The target is a HIT domain-containing protein from Actinomycetes.

Target sequence: MSDDWRTDRIGAALRGENPTVLRRLQAGFAVIGDVQFLPGYSVLLVDEAGVQRLSDLPRAKRLAFLSDMDRLGEAVERACRRLDPAFRRVNLEILGNTDPFLHAHVWPRFAWESPEAVGKPVWLYPPDRWRDERFRLGPEHDALREAIGSELDLLASTL

Starting minibinder: MSSDEEFRETVRLMAEVARERVKSSKDPDDEIEMGYNDGDDGRYVVQIVVSKKGDKKPKVRVYIINSDDDDEFYDALDDFDDLE

All structures and binding effects described here were predicted by computation, and none were measured.

## Mutant 1: L13R/R21K/E31S/E33K

In the binder's first helix, L13 rested against target L63, and R21 formed salt bridges with target D70 and E77. In its first strand, E31 paired with target R89, and E33 made a backbone hydrogen bond to target L92.

Predicted binding dropped sharply, leaving no reliable pose. Added positive charge near the target's arginines may have contributed.

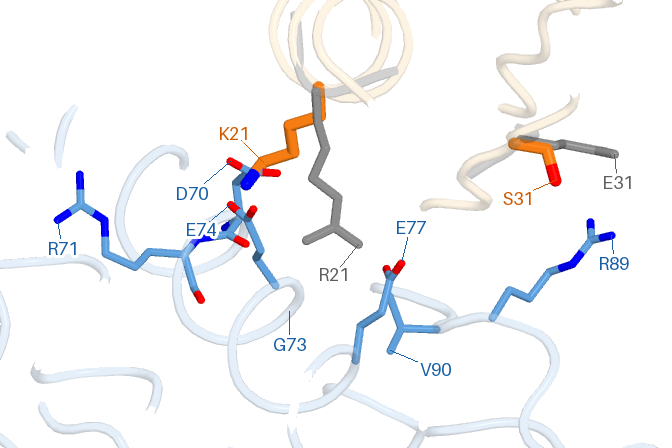
R21K and E31S near target D70, E74, E77 and R89, overlaid on the earlier pose, with old side chains gray, new ones orange and target residues blue. In every panel, a dashed line is a polar contact in that particular model; some don't hold up in repeat predictions, and the text doesn't count them.

## Mutant 2: V17E/R21P/E33R/G39M

Binder V17 sat against target L66 and D70, while loop residue G39 grazed target N97. R21 and E33 were as above.

This mutant was predicted to bind far more loosely and could not be placed with confidence. Proline tends to disrupt helices, and a glutamate at 17 could repel target D70.

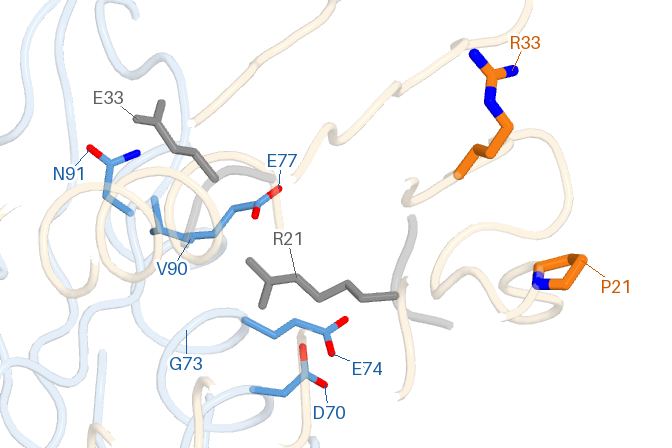
R21P and E33R near target D70, E74, E77 and N91, overlaid on the earlier pose.

## Mutant 3: T10I/D29K/G35A

The binder's helical T10 touched target L54, and loop residue D29 had no lasting contact. Strand residue G35 hydrogen-bonded to the backbone of target L92 and I94.

The predictions read as a gain in affinity, making this the baseline. I10 also reached target S55, while A35 kept the backbone bonds and added packing against target E93 and W123. K29 stayed out of contact. Elsewhere, binder E6 gained a salt bridge to target R62, and binder D71 lost one to target K120. The extra nonpolar bulk plausibly improved the fit.

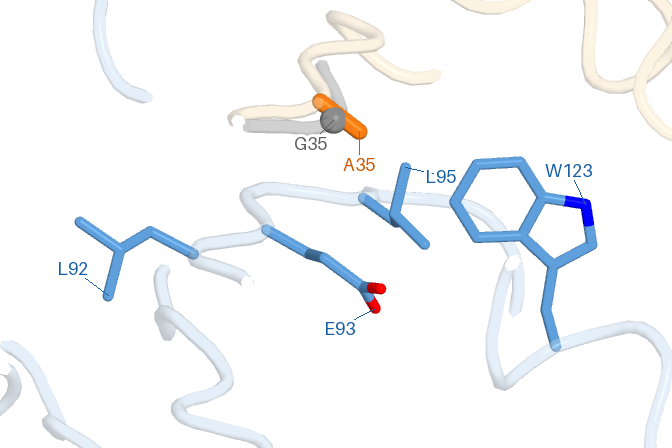
G35A with target L92, E93, L95 and W123.

## Mutant 4: L13H/M34Y

Binder L13 lay against target L63, and strand residue M34 against target L92.

In silico, affinity fell far below the baseline, and no dependable pose emerged. Rigid rings may fit poorly where flexible, nonpolar chains had been.

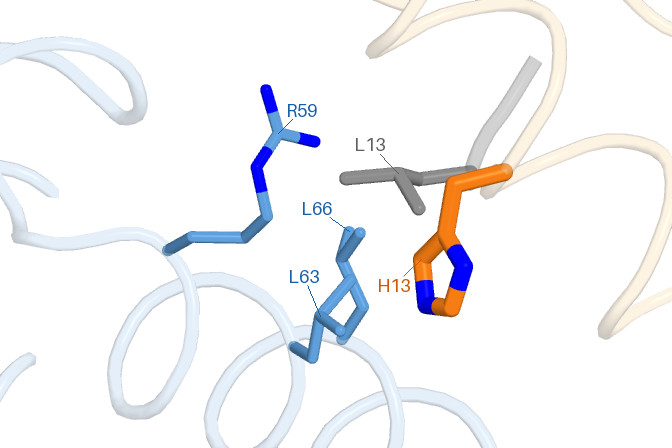
L13H with target R59, L63 and L66.

## Mutant 5: E33F/N37Q

Binder E33 and N37 made backbone hydrogen bonds to target L92 and I94, respectively, and N37 also touched target L95.

The pair was classed as affinity-enhancing in the model and became the baseline. Those contacts survived, and F33 now lay against target R89, although binder I10, R21 and I32 lost some contact. An aromatic face suits arginine's flat tip, which may explain the gain, but neither change was tested alone.

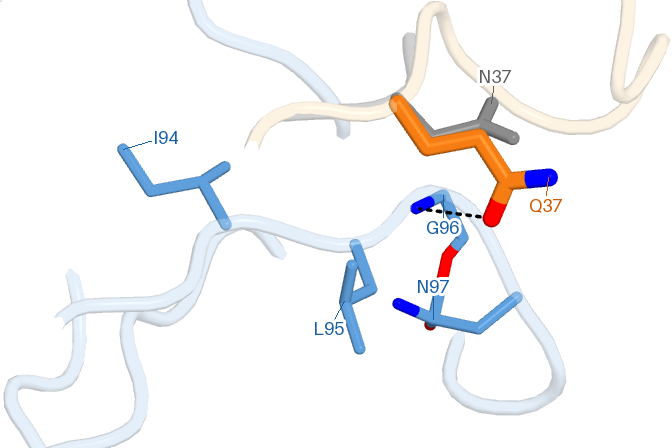
N37Q with target I94, L95, G96 and N97.

## Mutant 6: E9R/L13F

On the binder's helix, E9 formed a salt bridge with target R59, and L13 touched target L63.

Predicted binding went down steeply, with no trustworthy pose. R9 would bring like charges together, and F13 might be too bulky.

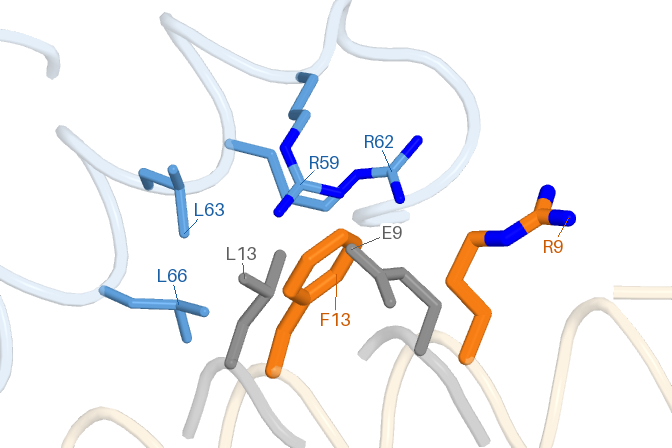
L13F and E9R with target R59, R62, L63 and L66.

## Mutant 7: E6Q/E9K/I10M/D40E

The binder's helical E6 and E9 paired with target R62 and R59, respectively, and I10 touched target L54. Loop residue D40 brushed target R53 and N97.

The mutant was expected to bind much more loosely than the baseline. Both helix salt bridges vanished and E40 had no stable partner, although M10 extended to target S55 and R62. Stripping negative charge from beside the target's arginines was the likely cost.

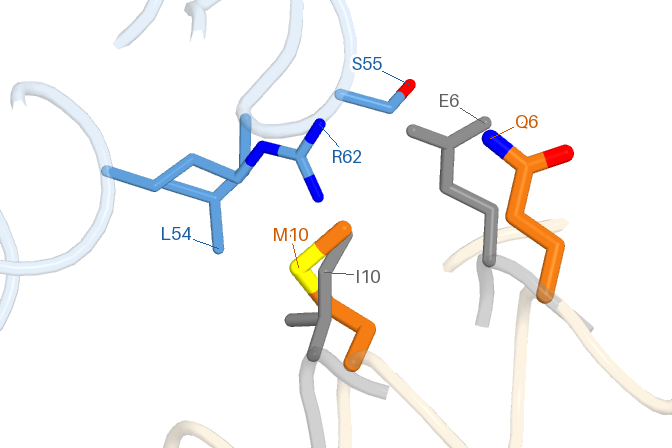
I10M and E6Q with target L54, S55 and R62.

## Mutant 8: I32E/D38E/D40E

The binder's strand residue I32 lightly touched target D70 and L92. In the following loop, D38 formed a salt bridge with target R53, which D40 only skimmed.

My read of the prediction was a large loss in affinity. E38 traded the salt bridge for packing on R53 and a hydrogen bond to target S55, and E40 lost touch. E32 made only faint contacts, and its charge may have been unwelcome near target D70.

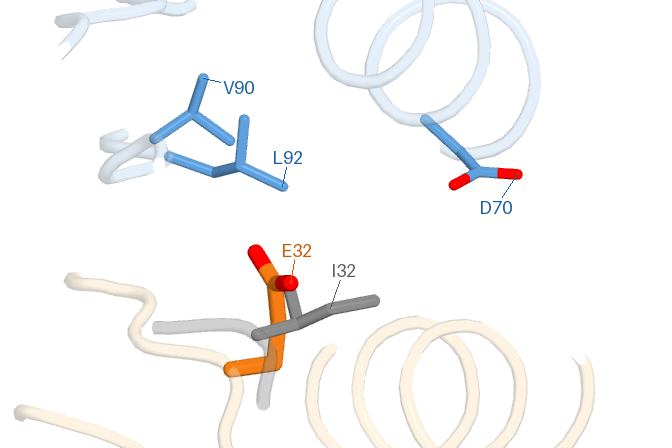
I32E with target D70, V90 and L92.

## Mutant 9: E6V/L13E/S24R/V45L

In the binder's helix, E6 engaged target S55 and R62, L13 touched target L63, and S24 had no regular partner. V45, on the second strand, rested on target W123.

Computed affinity improved, and this became the baseline. E13 still touched L63 but added salt bridges to target R59 and R62, while R24 paired with target D70 and E74. V6 and L45 made only light contact. Matching charges at both ends of the helix probably outweighed the lost E6 bridge.

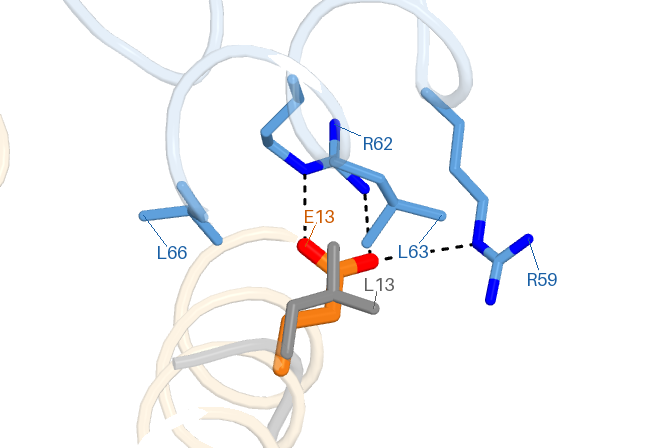
L13E with target R59, R62, L63 and L66.

## Mutant 10: E9Y/E31I/I32V/M34V

Binder E9 now bridged target R59 and R62, and E31 paired with target R89. I32 grazed target L92, and M34 sat firmly against it.

The set was predicted to be strongly affinity-reducing. Y9 hardly reached the arginines, and I31 held R89 only through a backbone hydrogen bond. V32 made weak contacts, while V34 still met L92. Losing the glutamates' salt bridges probably hurt, even though binder D30 picked up R89.

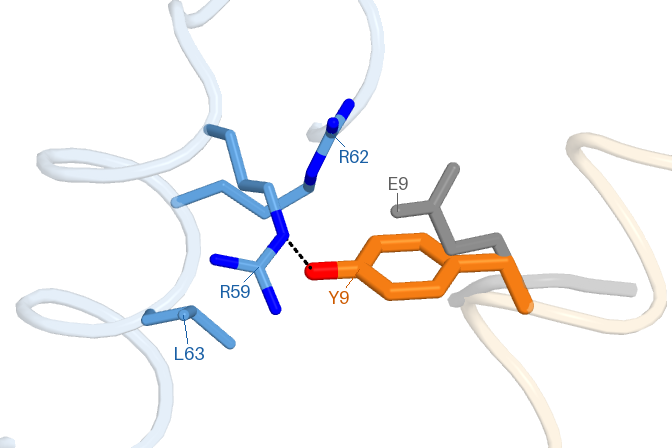
E9Y with target R59, R62 and L63.

## Mutant 11: E9A/I10V/E13I

Binder E9 and E13 shared target R59 and R62, while I10 nestled against target L54, S55 and R62.

Modelled binding fell a long way. A9 lost contact, V10 kept only L54, and I13 lay against target L63 and L66. That nonpolar packing apparently could not make up for the missing salt bridges and the shorter chain at 10.

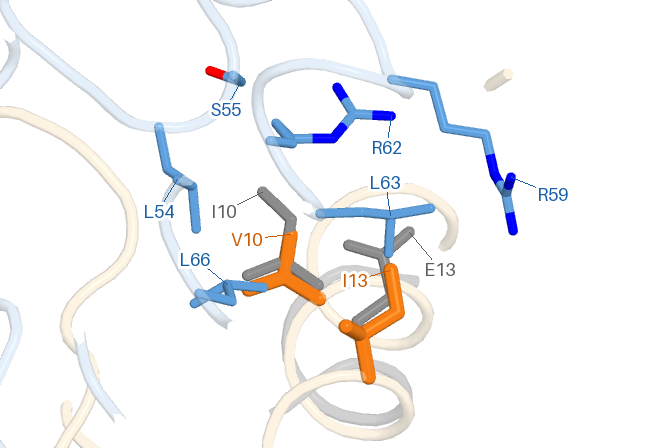
E13I and I10V with target L54, S55, R59, R62, L63 and L66.

## Mutant 12: I32R/R43V

Binder I32 only brushed target L92, and loop residue R43 had no persistent contact.

This mutant was predicted to bind about as tightly as the baseline, which stayed in place. V43 remained uninvolved. R32 formed salt bridges with target E74 and E77, but binder R21 lost E77 and R24 lost D70 and E74. The arginines seemed to compete for one acidic patch.

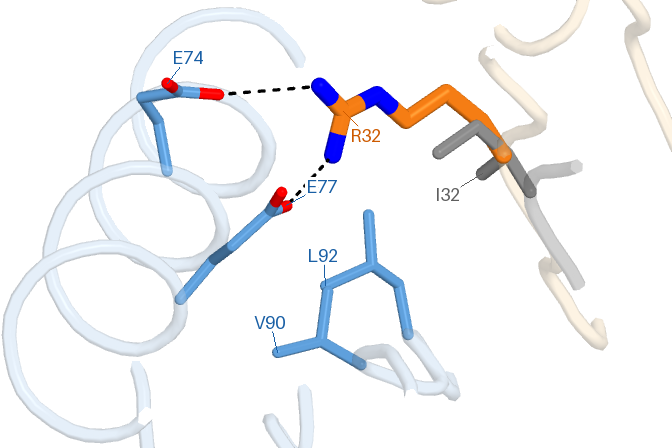
I32R with target E74, E77, V90 and L92.

## Mutant 13: R21K/E31A/I32L/Y36W

Binder R21 bridged target D70 and E77 and hydrogen-bonded to D70's backbone. Along the strand, E31 paired with target R89, I32 skimmed target L92, and Y36 touched target L54 and I94.

The prediction pointed to a loss in affinity. K21 paired with target E74 and E77 but let go of D70. A31 lost its salt bridge, L32 stayed peripheral, and W36 kept the same partners. Binder F33 also shifted from R89 toward target W123. The weaker hold on D70 and R89 was a plausible cause.

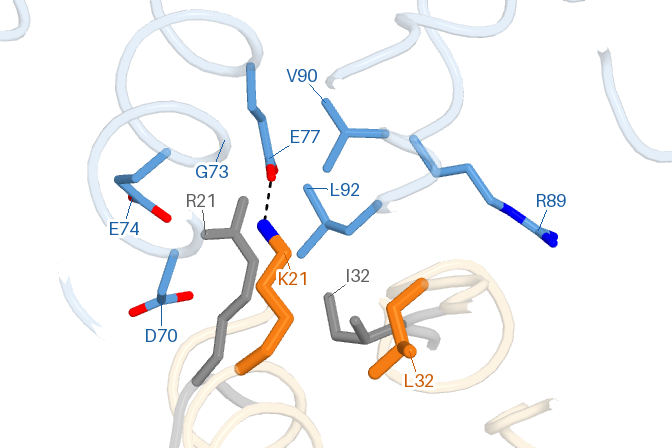
R21K and I32L with target D70, E74, E77, R89 and L92.

## Mutant 14: V17L/R24T/I32T

Binder V17 touched target D70, R24 bridged target D70 and E74, and I32 grazed target L92.

In silico, affinity declined from the baseline. L17 additionally reached target L66, but T24 and T32 both fell out of contact. The missing R24 salt bridges probably mattered more than the added packing.

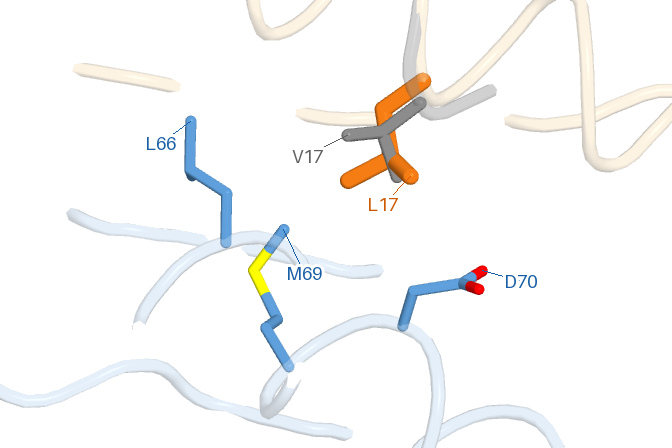
V17L with target L66, M69 and D70.

## Mutant 15: M14F/V17S/E31Q

The binder's helical M14 and V17 leaned on target L66 and D70, respectively, and E31 paired with target R89.

The model classed this as heavily affinity-reducing and found no convincing pose. Crowding at 14, reduced packing at 17 or the lost charge at 31 could each have contributed.

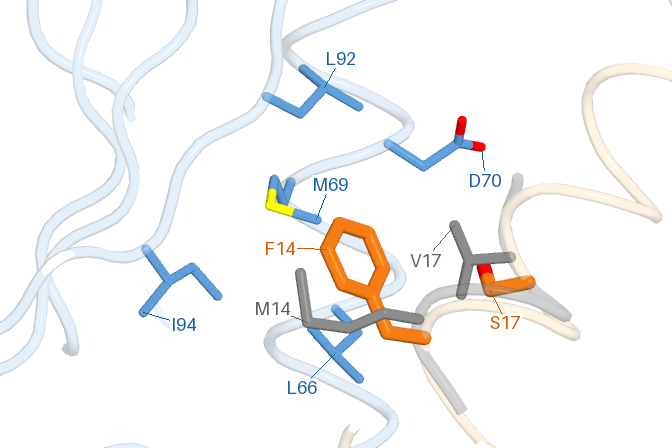
M14F and V17S near target L66, M69, D70, L92 and I94, overlaid on the earlier pose.

## Mutant 16: V6E/I10T/A35G

These changes restored starting residues. Binder V6 had brushed target S55, I10 had touched target L54, S55 and R62, and A35 had packed against target E93 and W123.

Predicted binding went down sharply. E6 met S55 without regaining its salt bridge, T10 scarcely reached L54, and G35 kept only its backbone bonds. Binder Y36 also lost L54. Together with mutant 3, this suggested that packing at 10, 35 or both mattered.

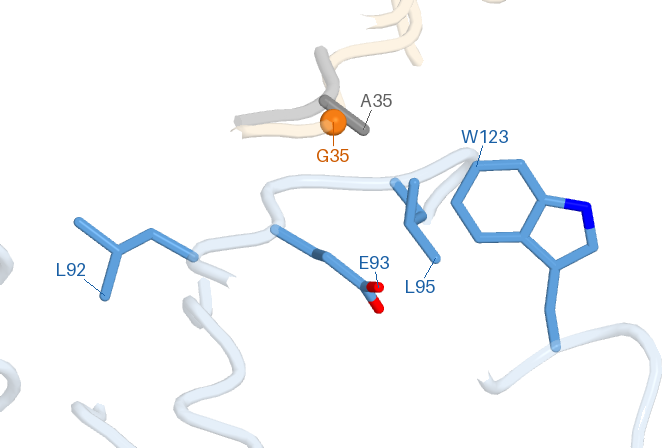
A35G with target L92, E93, L95 and W123.

## What the target favors

Mutant 9 was the best design overall, carrying T10I/D29K/G35A, E33F/N37Q and E6V/L13E/S24R/V45L. It had a confidently modelled interface and far better predicted binding than the start.

Final sequence: MSSDEVFREIVREMAEVARERVKRSKDPKDEIFMAYQDGDDGRYLVQIVVSKKGDKKPKVRVYIINSDDDDEFYDALDDFDDLE

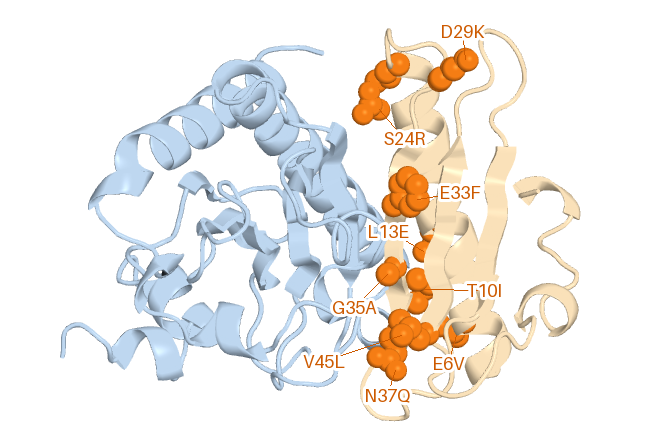
The final complex, with the target pale blue, the binder pale orange and side chains that differ from the start as orange spheres.

Changes always came in groups, so individual preferences remain inferences. On the binder's helix, the predictions favor glutamates at 9 and 13, facing target R59 and R62, and arginines at 21 and 24, facing the acidic patch of target D70, E74 and E77. Nonpolar I10 and M14 supply packing against target L54 and L66, with V17 resting on D70.

On the binder's strand, they favor intact backbone pairing from 33, 35 and 37 to target L92 and I94. The preferred side chains are an acid at 31 and phenylalanine at 33 for target R89, nonpolar M34 for L92, and alanine at 35 for W123.

The predictions argue against removing the charges at 9, 21, 24 or 31, placing rings or a positive charge at 13, and trimming the side chains at 10 and 35. An extra arginine at 32, aimed at the already occupied acidic patch, brought no predicted benefit.